# A helical minibinder against an Aneurinibacillus anti-sigma factor antagonist

The site on this anti-sigma factor antagonist from Aneurinibacillus poses a problem of mixed chemistry. Exposed isoleucines and a phenylalanine lie among small polar residues and charges of both signs, spread over helices and loops. A binder has to cover the greasy surface without stripping water from polar groups that it cannot satisfy.

Target sequence: MISKDKGDNVMINYNVDNNQIIFTFKEDINFETVRQIETKVREMAIPQQPKEIVIDLKQVRFIDSTGVGFLISWIHPLISDYQIRVINSSLPVKNILQICKLDTLVDIA

Starting minibinder: MTEEEREYVRKNALLVRILRENRDELLGKLERAIARAAAEGDEDEERQFRAVYDLHKYLLELYERAVQ

Predicted starting complex, target first:
């Protein structure tokens, strides 16, 4: 049985809260971190319910193109089954995501 | 072109598609963001936008080589 609850202090985890699955990124999403983040998300079994995913970028101060490429590749397969929105991005991070068209895939608050 | 480079392009196929379909718009927006950050003395933002800009151009170049 793979735990999906809090308890791992890793680069990304998720909780199910109310009617949302909340992914929390714990570090910047960039050249140095993406490989480890990818490994972690491949191990995750995302619940089939609820159908709302929130991506919390509160702790992300910096993102580069490697990080944007990861986000797009990870999110795109999910948009047919989940409603996805991004919250708590800083203004510089939000600008990069919008320039790279992530806002055409998901709602960025 | 190495197999690692081919795999990198495949792994990022969606980003590559967005870049190909919106190249002038995306690169133009990044160029203006770089210039604005530089004019304001915002070195961290300038570095972020340059890193994004450089990697987008590299990924487009790799794609062009992969389809030949």
């Amino acid at each position: 049985m793979i735990s999906k609850d809090k308890g791992d202090n890793v680069m990304i985890n998720y909780n199910v809260d109310n009617n949302q699955i909340i992914f929390t990124f714990k570090e910047d999403i960039n050249f140095e971190t993406v490989r480890q983040i990818e490994t972690k998300v491949r191990e995750m079994a995302i619940p089939q319910q609820p159908k709302e995913i929130v991506i919390d970028l509160k702790q992300v101060r910096f993102i580069d193109s490697t990080g944007v490429g990861f986000l797009i590749s990870w999110i795109h397969p999910l948009i047919s089954d989940y409603q996805i929105r991004v919250i708590n991005s800083s203004l510089p991070v939000k600008n990069i995501l919008q320039i790279c068209k992530l806002d055409t895939l998901v709602d960025i608050a | 072109m190495t197999e690692e480079e081919r795999e990198y392009v495949r792994k990022n196929a969606l980003l590559v598609r967005i870049l190909r379909e919106n190249r002038d718009e995306l690169l133009g927006k990044l160029e203006r963001a770089i210039a604005r950050a530089a004019a304001e003395g915002d070195e961290d933002e300038e570095r972020q936008f340059r890193a994004v800009y450089d990697l987008h151009k590299y990924l487009l170049e790799l794609y062009e080589r992969a389809v030949q």

All structures and outcomes here are computed predictions, and none has been confirmed by experiment. Each variant makes one replacement in the best design so far and is compared with it.

## The middle of helix 2

Q48K puts a lysine in binder helix 2, where glutamine rests against target F62 and I96. In the predictions, Q48K appears to compromise binding, so glutamine stays. The variant cannot be placed reliably on the target, which leaves the reason uncertain, but a charge may be costly beside these hydrophobic residues.

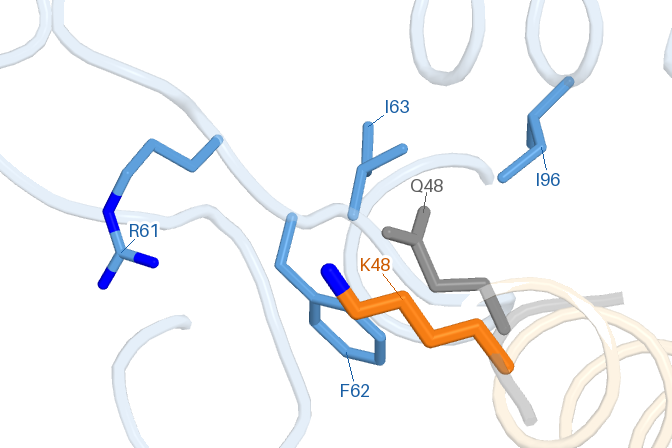
Q48K, laid onto the earlier design's pose, with the old side chain gray, the new one orange, and target R61, F62, I63 and I96 blue. The close-ups each come from a single predicted structure, whose polar contacts are dashed; a bond that most other predictions lack is treated as absent in the text.

Y53Q replaces a helix 2 tyrosine that has no consistent contact with the target. It is worth a look, because it impairs predicted binding, and it is not kept. No dependable pose emerges, and the contacts do not explain the loss. Perhaps the ring supports the binder's own fold.

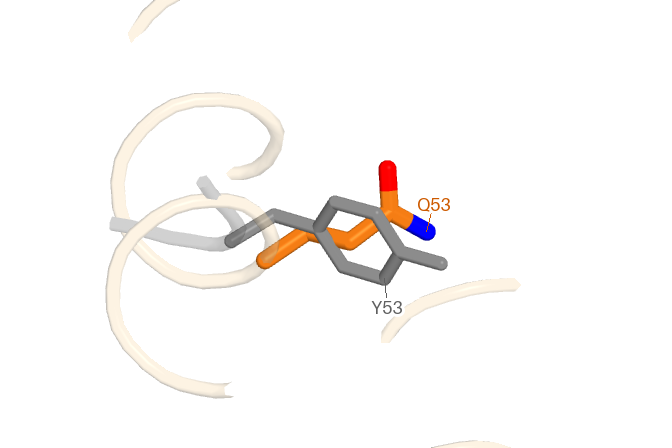
Y53Q, with no target residue near enough to be drawn.

## Helix 1 beside target I99 and K101

L26I moves the branch point of a helix 1 side chain that lies against target I99 and K101. Following L26I, the modelled complex is much more stable, and this becomes the best design so far. The isoleucine itself only grazes those residues, but binder I18 now reaches target I72, while binder H56 gains a backbone hydrogen bond with target S65 and packs against C100. The new shape probably lets both helices settle more snugly.

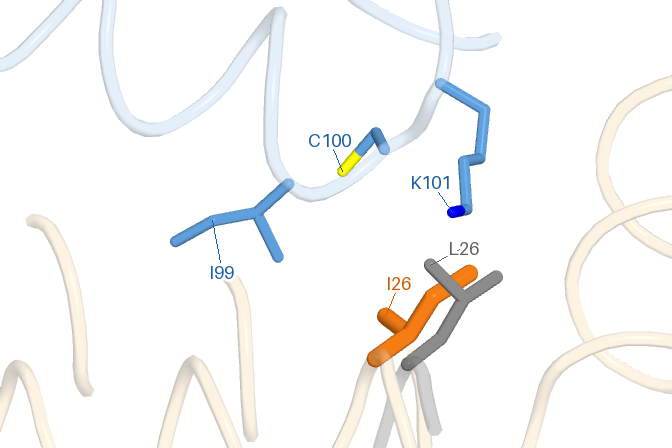
L26I beside target I99, C100 and K101.

I18L makes the reverse swap two turns earlier, where isoleucine touches target I72 and K101. In this variant, the binder's predicted hold is far weaker, so I18 stays. Leucine keeps K101 but loses I72, and a new hydrogen bond from binder Q48 to the backbone of target I63 does not compensate. Isoleucine's branching seems to put hydrophobic bulk just where I72 can meet it.

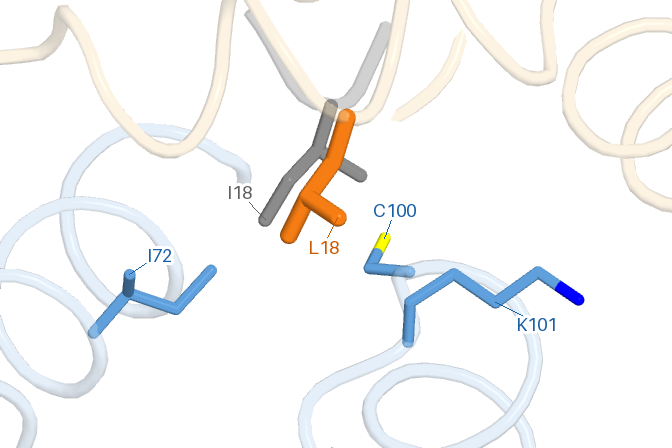
I18L with target I72, C100 and K101.

E25H replaces the helix 1 glutamate that forms a salt bridge with target K101. By the calculations, it appears to compromise binding severely, and it is set aside. There is no trustworthy pose to inspect, but a mostly neutral histidine would be a poor substitute for the lysine's negative partner.

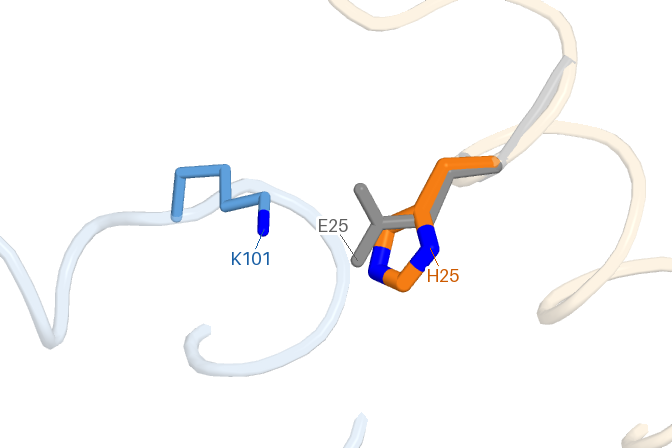
E25H near target K101.

## Helix 2 against target N95 and S65

F49Y adds a hydroxyl to the helix 2 ring that lies on target N95 and I96. It deserves attention because it improves predicted binding, and it is carried forward with L26I. Tyrosine preserves that packing, extends it to target P92 and makes a hydrogen bond to N95. A ring with a polar tip plausibly suits a spot where hydrophobic surface meets an amide.

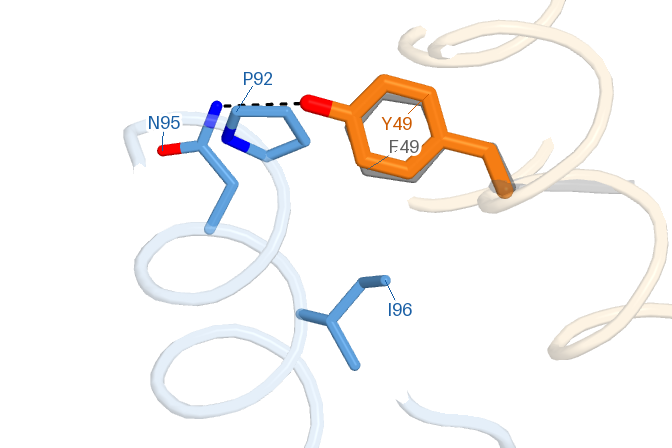
F49Y against target P92, N95 and I96.

L55G removes a helix 2 side chain that presses on target D64 and S65. With L55G, the complex is predicted to be much more stable, making this the best design so far. Glycine hardly reaches S65, but binder A51 now packs against target F62 and D64, and binder K11 regains a backbone hydrogen bond with target S73 seen in the starting design. Leucine probably propped the helix away from this polar patch, and the closer fit seems to outweigh glycine's usual cost to a helix.

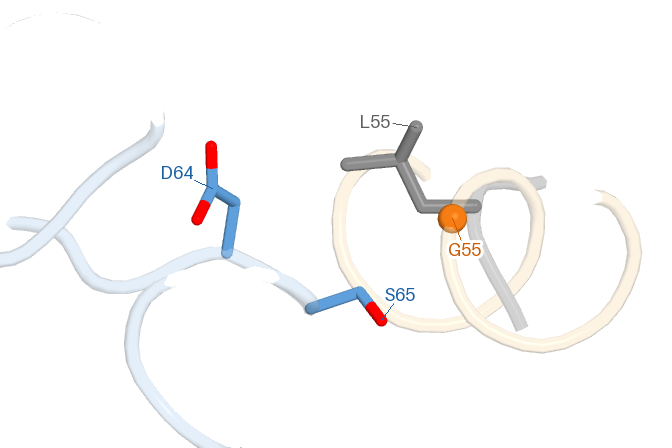
L55G opposite target D64 and S65.

## Contacts with target I99, D64 and E38

K29G removes the helix 1 lysine that leans on target I99. The binder's computed hold is essentially unchanged, and lysine is retained. Glycine makes only glancing contact with I99, while binder E25 gains packing on target K101 and binder I26 on C100 and K101. These gains may offset the lost side chain.

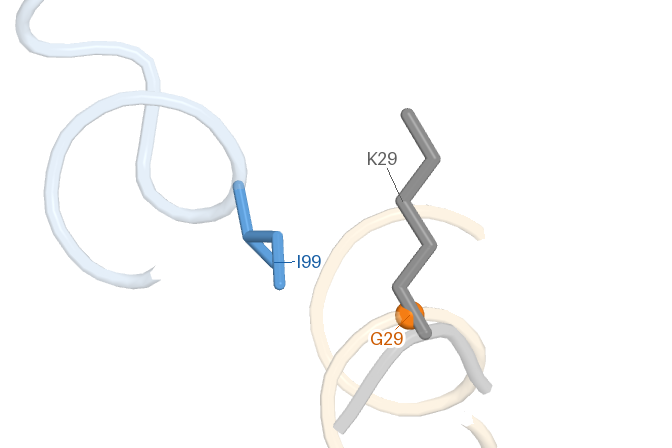
K29G beside target I99.

G55E places glutamate where the binder's glycine just brushes target S65. According to the modelling, it appears to compromise binding, so glycine stays. Glutamate makes a hydrogen bond to the S65 backbone, but it also lies against target D64, bringing like charges together. Binder A51 loses target F62 and D64, and binder K11 loses its bond with S73. Those contacts were also missing with leucine, which suggests that bulk is the shared problem and repulsion an added one.

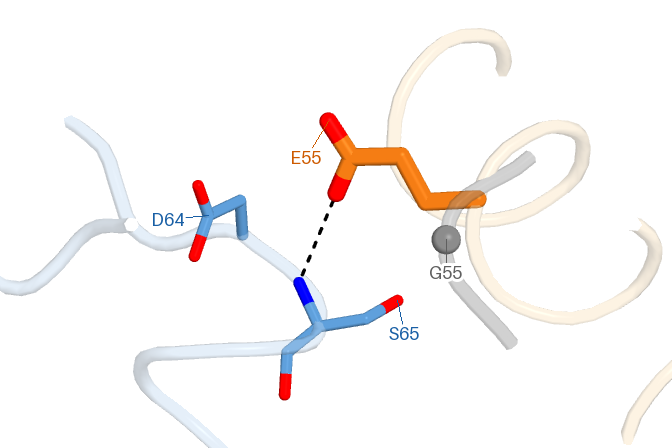
G55E opposite target D64 and S65.

K11H changes the helix 1 lysine that has a salt bridge with target E38 and a backbone hydrogen bond with S73. It is of interest because it scarcely moves predicted binding, and it is not adopted. Histidine trades those interactions for a hydrogen bond to E38, so a polar partner may be enough here.

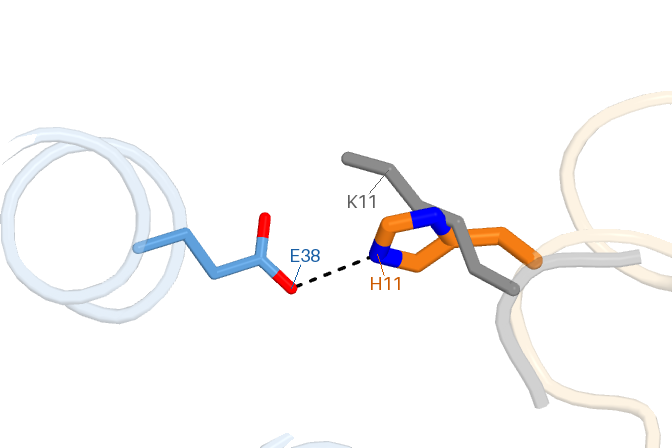
K11H near target E38.

## The flanks of both helices

R47W puts tryptophan in place of a helix 2 arginine that rests on target F62. Following R47W, the modelled complex is about equally stable, and arginine remains. The indole only skims F62, so its large surface apparently goes unused.

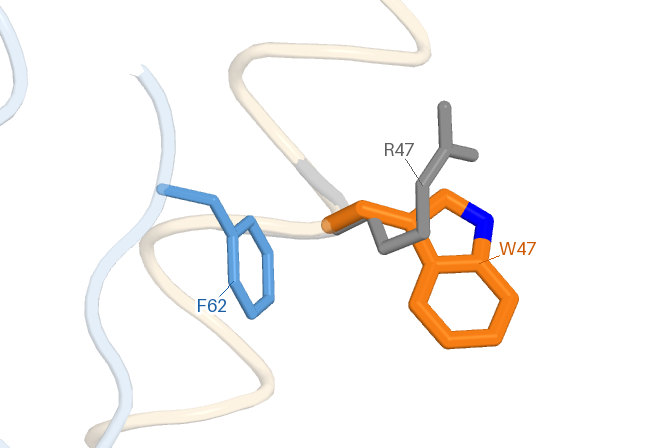
R47W beside target F62.

N12Q lengthens a helix 1 amide that lightly touches target G69, F70 and S73. In the N12Q variant, the expected hold on the target is much the same, and the replacement is not kept. Glutamine packs against G69 and forms a hydrogen bond to the backbone of target T66. Ordering and desolvating the longer side chain may cost about what these contacts return.

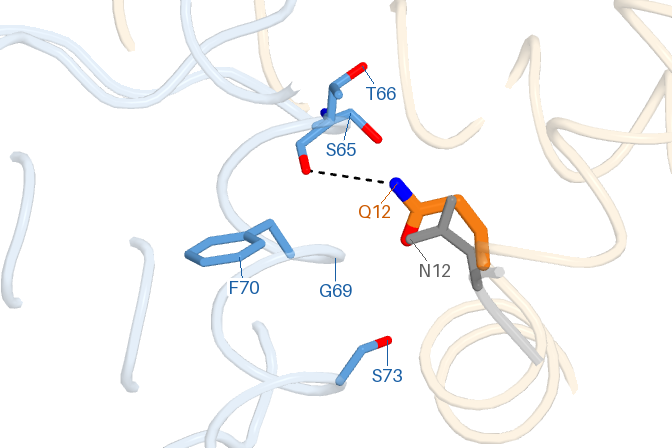
N12Q among target S65, T66, G69, F70 and S73.

E45R reverses the charge of a helix 2 residue that sits against target P92. In the predictions, it appears to be neutral, and glutamate stays. Arginine lies on P92 too, which suggests that this contact cares little about charge.

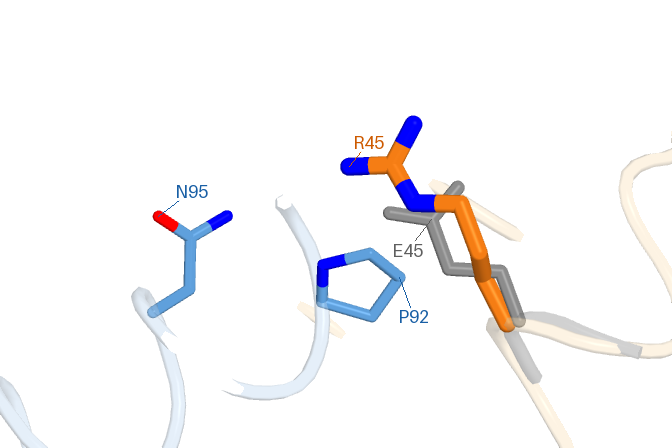
E45R near target P92 and N95.

## Helix 2 along the target's F62 loop

A51Y enlarges the binder alanine that touches target F62 and D64. It merits a look because predicted binding hardly shifts, and alanine is retained. Tyrosine keeps F62 but gives up D64, and binder Y49 loses its packing on target N95. The ring seems to find room without improving the overall fit.

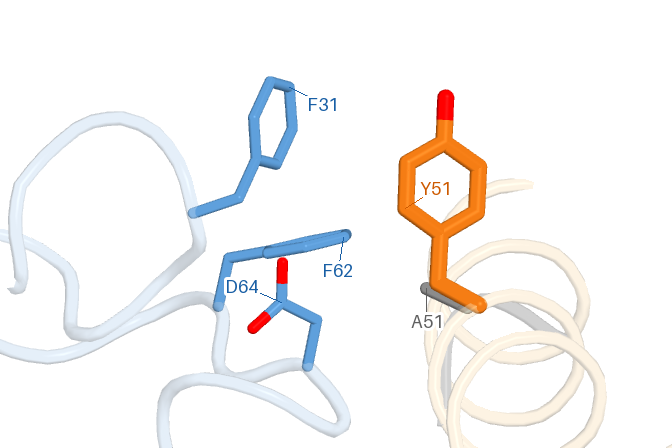
A51Y with target F31, F62 and D64.

Q48H replaces the binder glutamine that now packs against target F62 and I96 and bonds to the backbone of I63. After Q48H, the computed complex is about as stable as before, so the best design so far stands. Histidine reproduces both the packing and the hydrogen bond, although binder A51 loses target D64. Taken with Q48K, this suggests a preference for a largely uncharged hydrogen-bonding side chain.

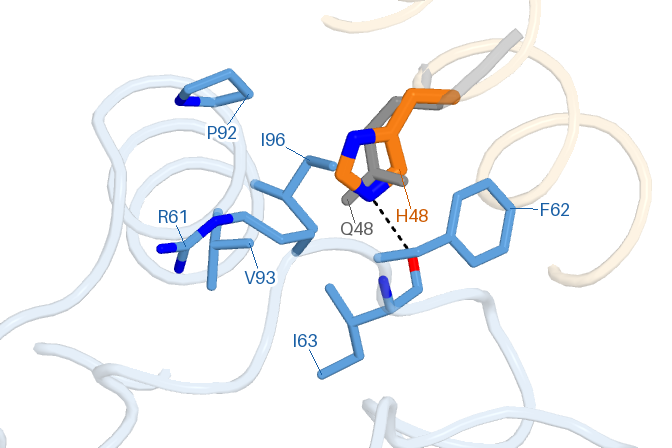
Q48H among target R61, F62, I63, P92, V93 and I96.

V52F puts a ring where the binder's valine sits against target D64 and I96. In the V52F variant, the predicted hold is far weaker, and valine stays. Phenylalanine touches target I63, D64, S65, V68, I96 and C100 and has a backbone hydrogen bond with S65. However, binder A51 loses target F62 and D64, and binder H56 loses V68. The ring probably acts as a wedge, collecting contacts while unseating its neighbours.

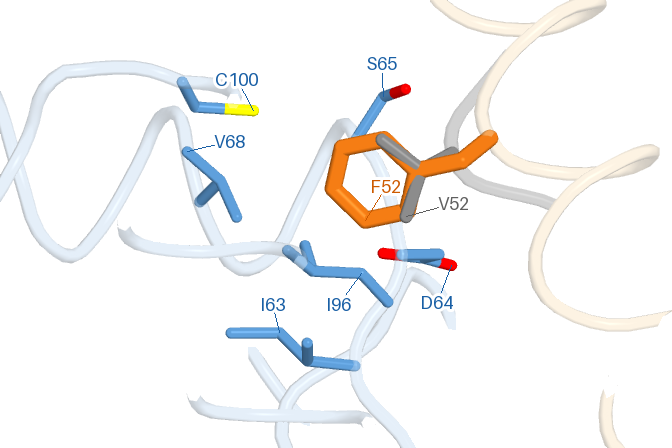
V52F among target I63, D64, S65, V68, I96 and C100.

## The binder's acids at target P92 and K101

E45A trims the helix 2 glutamate on target P92 to a methyl group. By the calculations, it appears to be neutral, and it is not carried forward. Alanine still touches P92, though binder A51 slips off target D64. Since glutamate, arginine and alanine fare alike, the contact probably needs only the base of the side chain.

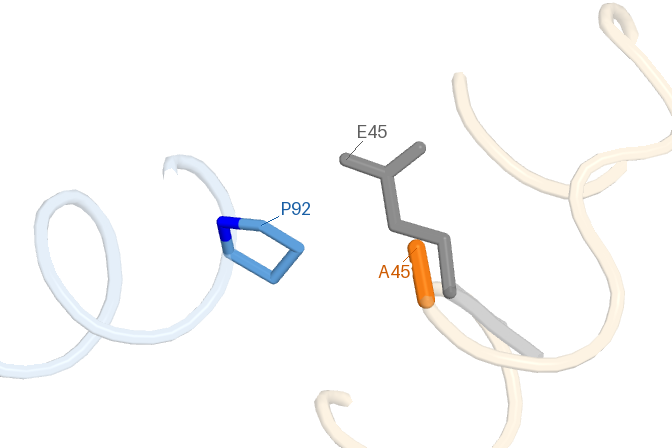
E45A beside target P92.

E25D shortens the helix 1 acid that pairs with target K101. It is worth noting because it leaves predicted binding about where it was, and glutamate is retained. Aspartate preserves the salt bridge, and binder I26 gains packing against K101. Set beside E25H, this suggests that negative charge matters more than length.

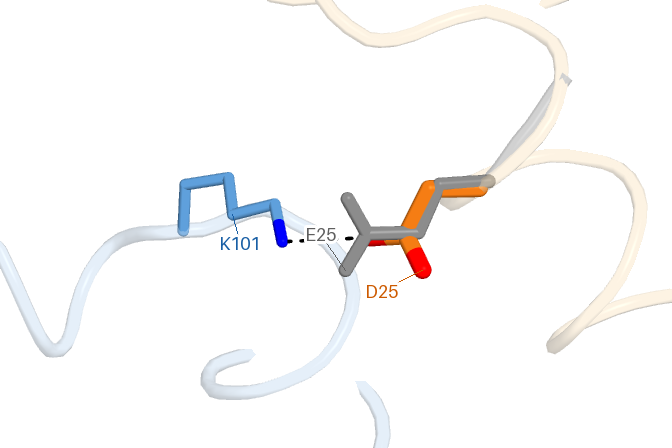
E25D near target K101.

## The whole interface

The best design overall carries L26I/F49Y/L55G. It is predicted to bind far better than the starting design, and its interface is modelled with confidence.

Final sequence: MTEEEREYVRKNALLVRILRENRDEILGKLERAIARAAAEGDEDEERQYRAVYDGHKYLLELYERAVQ

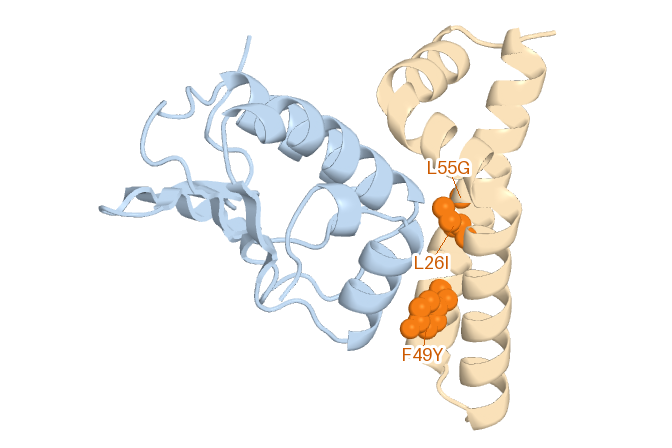
The final complex, with the target pale blue, the binder pale orange and the L26I/F49Y/L55G replacements as orange spheres.

On binder helix 1, the predictions favor precisely shaped hydrophobic residues beside an acid. Isoleucine is strongly preferred to leucine at both 18 and 26, facing target I72 and I99 respectively, and position 25 calls for glutamate or aspartate to pair with target K101. Binder L14, L15 and L30 extend the hydrophobic contact, though they were not varied.

On helix 2, they favor side chains that allow a close approach to the target stretch from F62 to S65: compact valine at 52 and glycine at 55. Glutamine or histidine at 48 can bond to the backbone of that stretch, and tyrosine at 49 serves both target N95 and I96. Binder H56, also not varied, meets target S65, V68 and C100, and binder Y53 is best kept despite having no steady partner on the target.

Binder positions 11, 12, 29, 45, 47 and 51 tolerate the replacements tried, with no clear predicted gain. The predictions argue against losing the acid at 25, placing lysine at 48, forcing a ring into 52, or filling 55 with a bulky or acidic side chain. Throughout, they favor a side chain that lets its neighbours sit well over one that adds contacts at their expense.